Side-chain swaps in a nanobody modelled against a DUF2288 family protein

The target is a DUF2288 family protein from Gammaproteobacteria: MTDDLSQLIAEEKAKILAQTALIDWPALEKFYAQGKIILVDQSVNLVDVAYHLTLNNDDVIEQLISAELLTREFNPQAKRWHETQQQVWCVVIKPWVLVQATKD

The starting nanobody, numbered sequentially rather than by an antibody scheme, is: EVQLQESGGGLVQAGGSLRLSCAASGSTFLIDLQGWYRQAPGKQREVVAVIFSDGSAGYVDSVKGRFTISRDNAKNTVYLQMNSLKPEDTAVYYCNVNFAIPGRPSEWGKGTLVTVSS

The two are predicted to dock like this:
């Protein structure tokens, strides 16, 4: 389409990337207990998922949940992260806190 | 505006394979998330697989390991390779595209019938 629209999308994703930080999981556990955390599968780009959340498109979110790319209840994983003091990638897209396991 | 054309459906025996294609035309450069849905008789439409423009993909649990979604961005075409087909995979399969633009509604194909006989 136009260079302006493509550039705008890239700039929004760059803002999200700049707000993405590596955080120790115990610091996020209270938000998990409050139901505010969304786990993003390692197979997809966290920034791309976060961008789609900013569009407030319910169809995309439902697609990603149904395709098991987004999860809200992950107790076994959260227990493992507590035990290992895991660091995770984190970005806030209000009201949600998106997290993704690190690749090492 | 985007138009979608599905192909590749048909009748196949259980254990067989089919490859579905969905070709997109029109203003396609802003298509980001594409997917395949299916609707069996008397059931609601459900997601089968989704794929982002960078090729990363997700699947419903019932098809993991058997189905593979892929895309050819140069041809604006998304594919669904369906292996080890089962009678419960019988459905009309629909292609869906979503855009990286706020407020732009998704677009749907007309569907292609897949029938898996026992």
């Amino acid at each position: 389409m136009t260079d302006d629209l493509s550039q705008l999308i890239a700039e929004e994703k760059a803002k999200i990337l700049a707000q993405t930080a590596l955080i120790d999981w115990p610091a996020l556990e209270k938000f998990y207990a409050q139901g505010k955390i969304i786990l993003v599968d390692q197979s997809v780009n966290l920034v791309d998922v976060a961008y789609h959340l900013t569009l407030n498109n319910d169809d995309v979110i439902e697609q990603l949940i149904s395709a098991e790319l987004l999860t809200r209840e992950f107790n076994p994983q959260a227990k493992r992260w507590h035990e290992t003091q895991q660091q995770v990638w984190c970005v806030v897209i209000k009201p949600w806190v998106l997290v993704q396991a690190t690749k090492d | 505006e985007v138009q979608l054309q599905e192909s590749g459906g048909g009748l196949v025996q259980a254990g067989g394979s089919l490859r579905l294609s969905c070709a997109a035309s029109g203003s396609t450069f802003l298509i980001d998330l594409q997917g395949w849905y299916r609707q069996a008789p008397g059931k609601q439409r459900e997601v089968v697989a989704v794929i982002f423009s960078d090729g990363s993909a997700g699947y419903v649990d019932s098809v993991k390991g058997r189905f593979t979604i892929s895309r050819d961005n140069a041809k604006n075409t998304v594919y669904l390779q369906m292996n080890s087909l089962k009678p419960e995979d019988t459905a009309v399969y629909y292609c869906n595209v979503n855009f990286a633009i706020p407020g732009r509604p998704s677009e749907w194909g007309k569907g292609t019938l897949v029938t898996v006989s026992s």

Every structure and binding outcome described here is computed, not measured.

The first step is F29S/P102R. In CDR1, F29 grazes target T2 and S6, while in CDR3, P102 rests on target L55. Predicted affinity improves, and the variant becomes the incumbent. S29 only brushes target T2, whereas R102 keeps the L55 contact and adds a hydrogen bond to the backbone of target T54. That bond may help, but the two swaps cannot be credited separately.

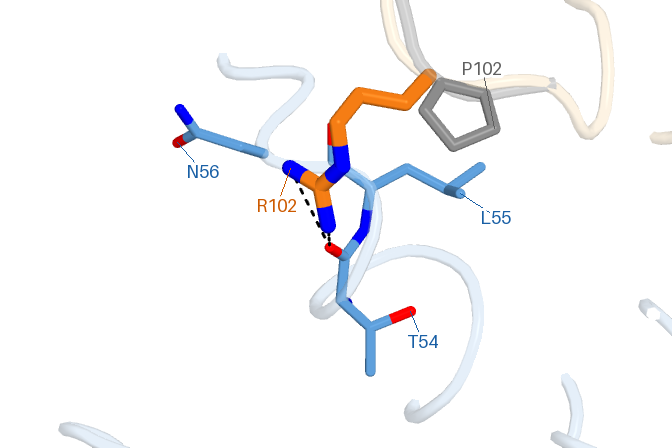
P102R beside target T54, L55 and N56, with the old side chain in gray, the new one in orange and target residues in blue. Here and below, any dashes link polar atoms that lie close in one sampled model; the text goes by what most predictions agree on, which may be fewer bonds.

The next step, D32Y, replaces a CDR1 aspartate that hydrogen-bonds to target H52. The predicted effect on binding is strongly negative. No reliable complex emerges, so the new contacts are unknown, but a bulky ring probably fits poorly where a short carboxylate served.

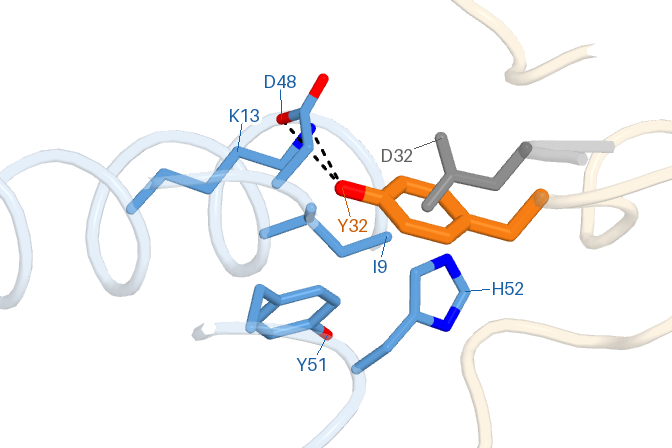
D32Y with target I9, K13, D48, Y51 and H52.

A57I alters a CDR2 alanine in faint contact with target S43 and L69. With this swap applied, binding is expected to be greatly reduced. The binder cannot be placed with confidence, perhaps because the larger side chain disturbs the local shape of CDR2.

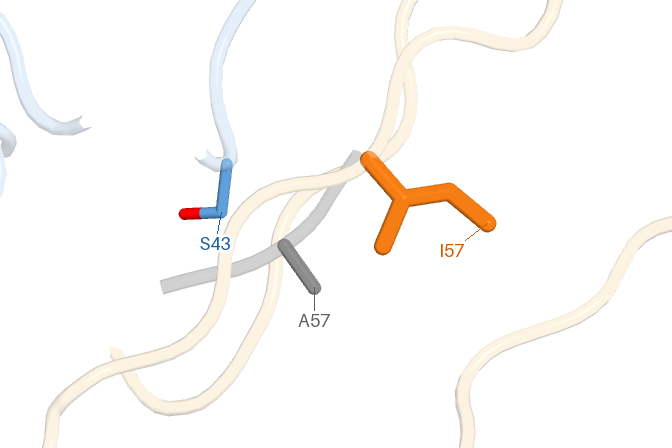
A57I near target S43.

R102I replaces the arginine that bonds to the target T54 backbone and lies against target L55. Compared with the incumbent, this binder shows a large loss of predicted affinity, and its position on the target is uncertain. Isoleucine is hydrophobic enough to suit a neighbouring leucine, but its side chain cannot donate a hydrogen bond, which may explain the loss.

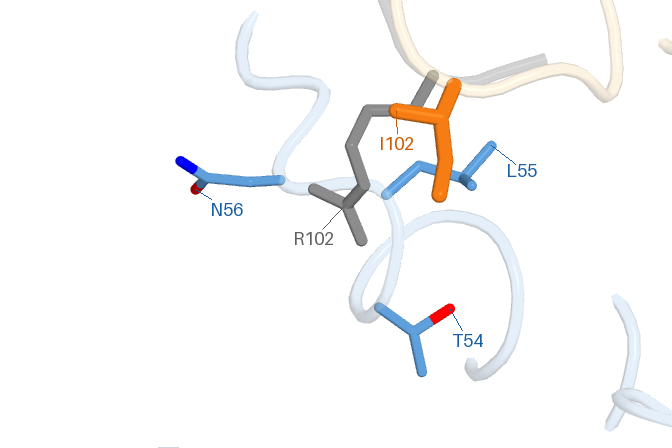
R102I with target T54, L55 and N56.

S56G removes a CDR2 side chain at a position that touches target V44 and hydrogen-bonds to the backbone of target S43. The variant's computed affinity increases, and it becomes the incumbent. G56 merely skims those target residues, so the contacts do not explain the gain. Glycine may allow the CDR2 turn a backbone conformation that other residues adopt less readily.

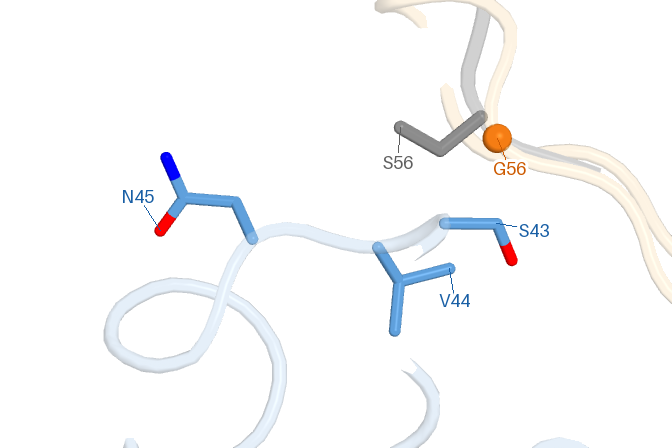
S56G beside target S43, V44 and N45.

The following step is D54E/R102Y. D54 in CDR2 sits near the like charge of target D48, and R102 here bonds to the backbone of target T54 and L55 while leaning on L55. Predicted affinity is compromised. E54 leaves the repulsion in place, and Y102 retains the packing without the hydrogen bonds. Target H52 also trades its contact with binder F52 for contacts with binder L33 and N98. The lost bonds are a plausible cause, though either swap could contribute.

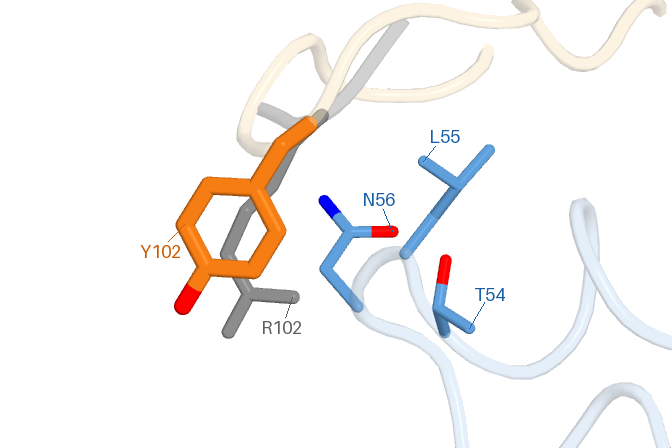
R102Y with target T54, L55 and N56.

G56L puts a leucine where glycine lightly touches target S43 and V44. The modelled effect on binding is negative, even though L56 now packs against both. Since glycine outperforms serine and leucine alike, backbone freedom seems to matter more here than added contact.

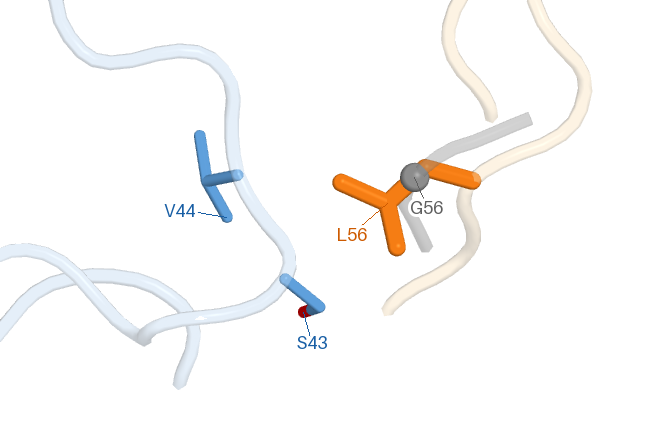
G56L beside target S43 and V44.

L30S changes a CDR1 leucine that lies against target L5. With the swap applied, predicted binding is roughly maintained, and the incumbent stays. S30 hardly reaches L5, but binder I101 now meets that residue, and binder D32 forms a salt bridge with target K13. These gains may offset the lost packing.

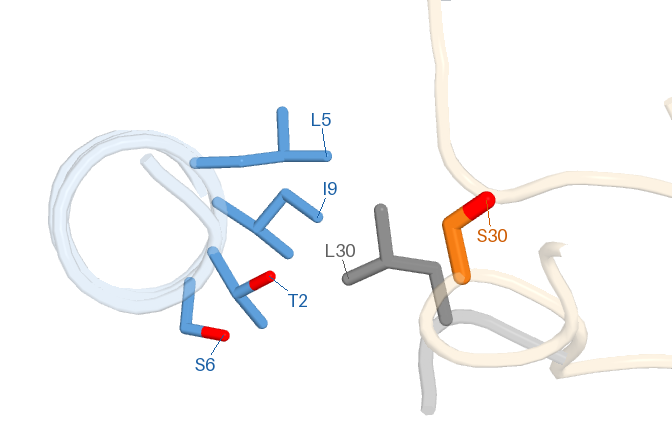
L30S with target T2, L5, S6 and I9.

V50I enlarges a CDR2 valine that rests on target A67. Relative to the incumbent, the binder shows essentially no change in predicted affinity, and the swap is not kept. I50 reaches target Q63, L64 and L69 as well as A67, while binder L33 replaces binder F52 against target H52. The site apparently accommodates an extra methyl group without rewarding it.

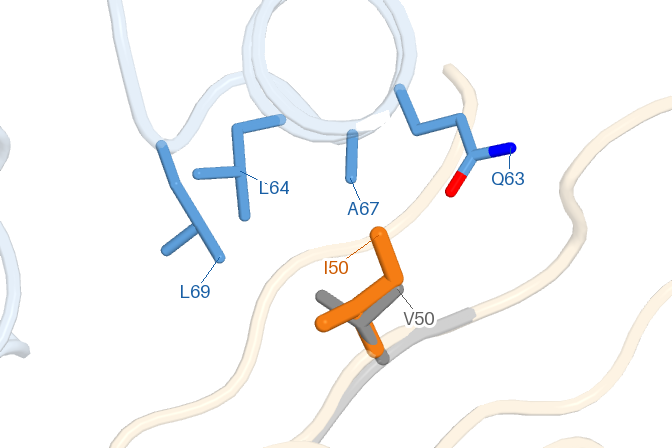
V50I among target Q63, L64, A67 and L69.

F99N replaces a CDR3 phenylalanine that only grazes target H52 and L55. The variant's predicted affinity rises sharply, making it the incumbent. N99 is just as peripheral, and the changes lie elsewhere. Binder D32 gains a salt bridge with target K13 while approaching the like charge of target D48, framework V47 meets target Q63, and binder F52 leaves target H52. The same salt bridge accompanies L30S without a net benefit, so these contacts are an incomplete explanation. Exchanging the ring for a small polar group may let CDR3 settle more favorably.

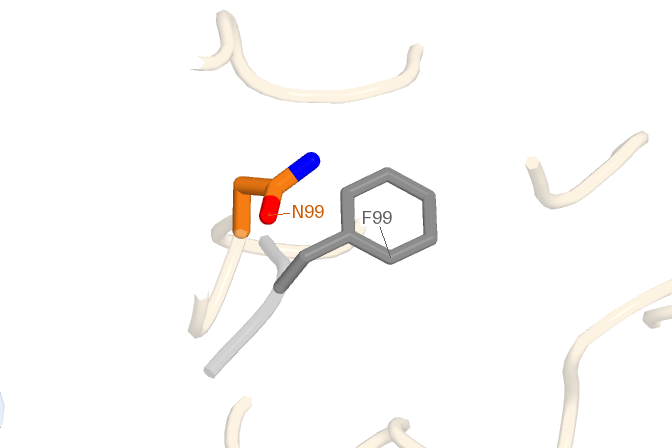
F99N, with no target residue near enough to be drawn.

A57L returns to the alanine that now brushes target S43, V44 and L69. Predicted affinity is severely compromised. L57 makes the same marginal contacts, which leave the decline unexplained. Taken with A57I, the result suggests that CDR2 needs a small residue here.

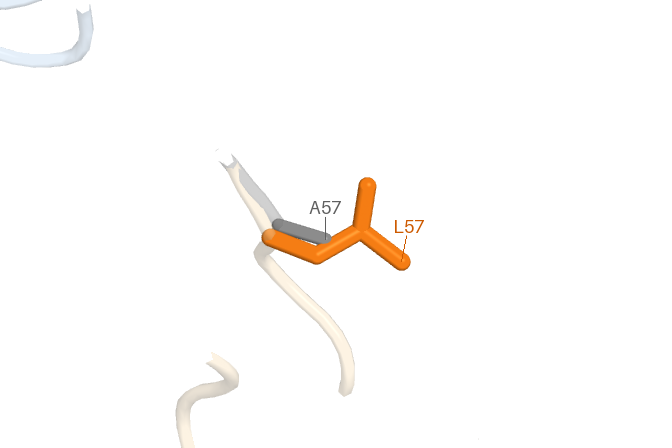
A57L, with no target residue within drawing range.

The next step is F52R/G56S. F52 in CDR2 lies against target V44, D48, V49 and L64, and G56 skims target S43 and V44. The computed effect on binding is strongly negative. The binder adopts a different pose, with R52 against target S6, Q7 and A10, and S56 hydrogen-bonded to Q7. A charged side chain probably suits the largely hydrophobic patch poorly, although the return of serine may share responsibility.

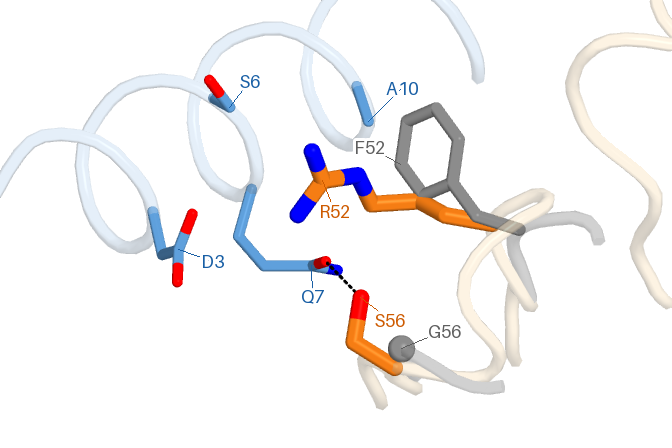
F52R/G56S near target D3, S6, Q7 and A10, with the old binder superposed on the new pose.

R102Y is then tried alone, replacing the arginine that bonds to the target T54 backbone and contacts target L55. With this swap applied, binding is expected to be much weaker. Y102 still lies on L55 but makes no hydrogen bond. Together with R102I, this suggests that packing alone is insufficient and that arginine's long, flexible reach to the backbone matters.

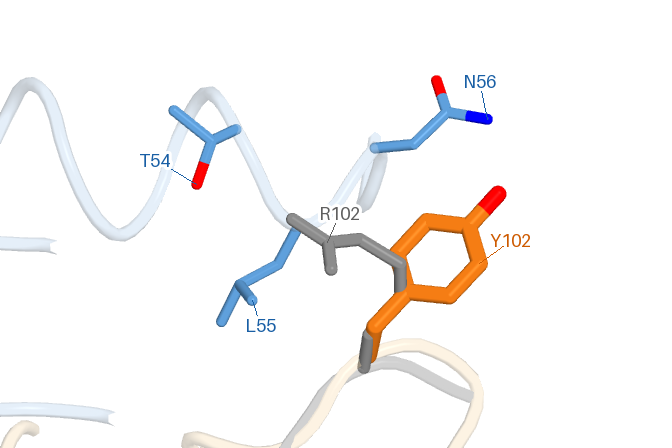
R102Y as a single swap, beside target T54, L55 and N56.

G58P changes a CDR2 glycine in slight contact with target A67 and L69. Against the incumbent, the binder shows a steep loss of predicted affinity, and no dependable complex is obtained. Proline restricts the backbone and lacks an amide hydrogen, so it may distort the strand where neighbouring binder Y59 makes a backbone hydrogen bond with target A67.

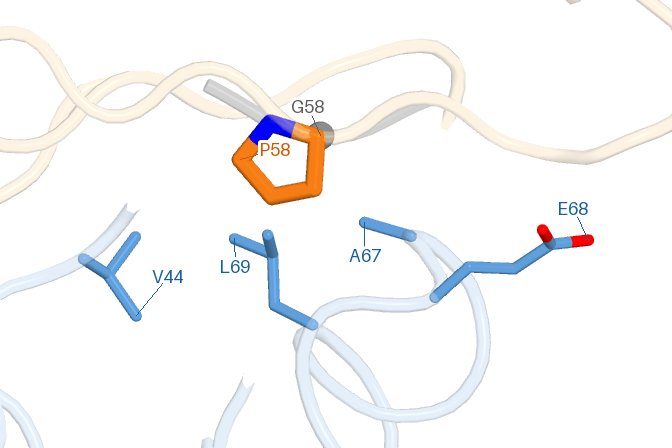
G58P near target V44, A67, E68 and L69, with the variant superposed on the earlier design's pose.

S29Y/G56S alters two lightly engaged positions, S29 beside target T2 and S6, and G56 beside target S43 and V44. The variant's modelled affinity falls sharply. Y29 settles against T2, and S56 only grazes S43. Meanwhile binder L30 loses target T2 and S6, and binder F52 loses target V49. The tyrosine may displace its neighbour, but the step also undoes the favorable glycine swap, so the cause is not isolated.

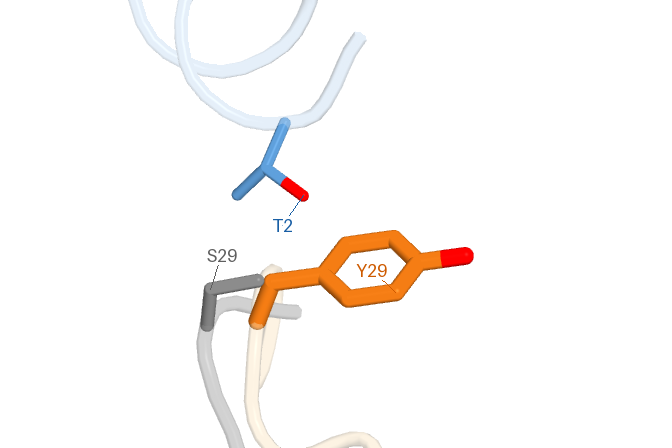
S29Y beside target T2, with the old binder superposed on the new pose.

L30G removes a side chain that in this incumbent lies against target T2, L5 and S6. Predicted affinity is compromised, and G30 retains only a faint contact with target I9. Serine was tolerated in an earlier background, so leucine may have become more important since, or glycine may make CDR1 too flexible.

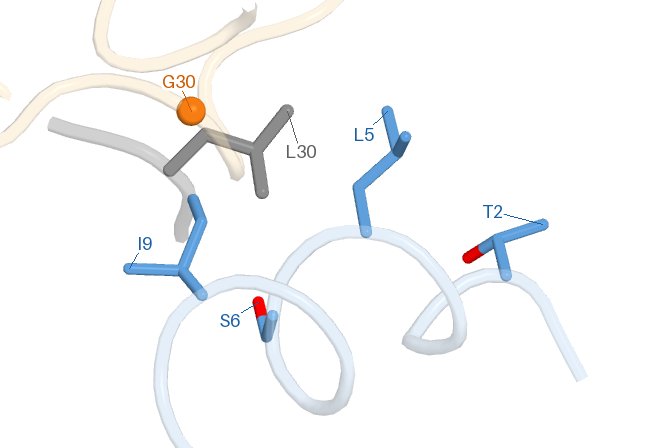
L30G with target T2, L5, S6 and I9.

In S29Y/D32N, the serine being replaced brushes target T2 and S6. The aspartate forms a salt bridge with target K13, bonds to and rests on target H52, and lies near target D48. The predicted effect on binding is strongly negative. Y29 meets target L5, while N32 keeps only a hydrogen bond to K13. Binder L30 again loses target T2 and S6, and binder V47 loses target Q63. Removing the charge relieves the repulsion from D48 but probably sacrifices more at K13 and H52, although the tyrosine may also be responsible.

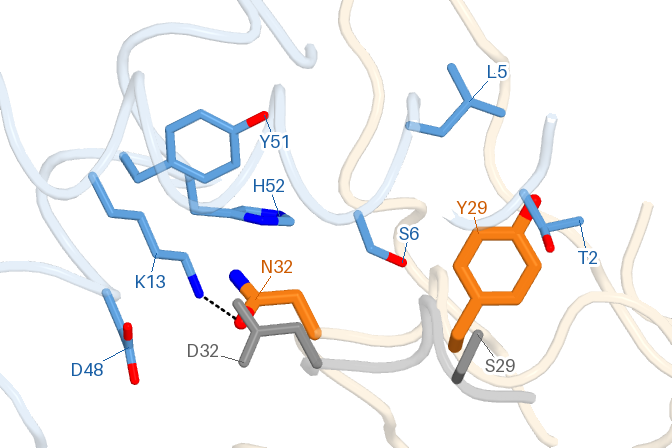
S29Y/D32N with target T2, L5, S6, K13, D48, Y51 and H52.

D32S/F52M replaces both the aspartate linking target K13 and H52 and the phenylalanine covering target V44, D48, V49 and L64. With these swaps applied, predicted binding is greatly reduced. S32 keeps a hydrogen bond to H52 without the salt bridge, and M52 retains V44, V49 and L64. Binder D54 gains a bond to the target N45 backbone and binder N98 meets target V60, but binder V47 and V50 lose target Q63, and binder I101 loses target L5. The missing charge, the missing ring or both may account for the decline.

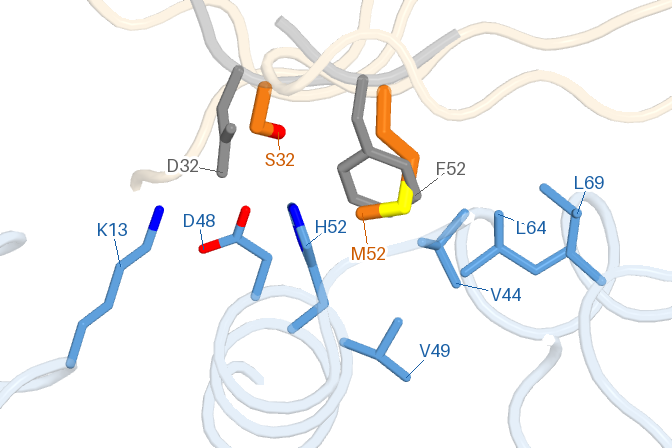
D32S/F52M with target K13, V44, D48, V49, H52, L64 and L69.

The best design overall is the incumbent established by F99N, carrying F29S/S56G/F99N/P102R. Its interface is modelled with confidence, and it is predicted to bind far better than the starting nanobody.

Its sequence is: EVQLQESGGGLVQAGGSLRLSCAASGSTSLIDLQGWYRQAPGKQREVVAVIFSDGGAGYVDSVKGRFTISRDNAKNTVYLQMNSLKPEDTAVYYCNVNNAIRGRPSEWGKGTLVTVSS

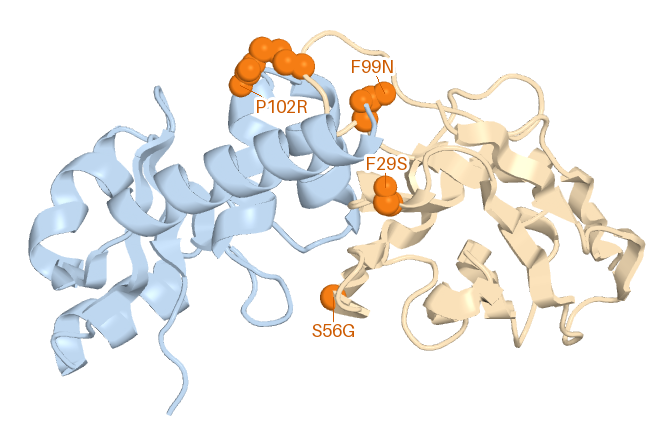
The whole final complex, with the target in pale blue, the binder in pale orange and the side chains that differ from the start as orange spheres.

For this target, the predictions favor a binder with a short acidic side chain at position 32, between target K13 and H52, and an arginine at 102 that reaches the target T54 backbone while covering L55. They also favor phenylalanine at 52 over target V44, V49 and L64, though it is only ever replaced alongside another swap. Binder L30 and I101 supply hydrophobic contact with the target helix around L5, and valine suffices at 50. Further modelled contacts, untested by swaps, join binder Y37 and N98 to target Q63, binder K64 to target E68, and the backbones of binder Y59 and A100 to target A67 and Y51, respectively.

At the margins, the predictions favor small residues in the binder: asparagine over phenylalanine at 99, glycine at 56 and 58, alanine at 57 and, less certainly, serine at 29. They argue against bulk at 56 or 57, proline at 58, glycine at 30, and swaps that give up the charge at 32 or the backbone hydrogen bond made from 102.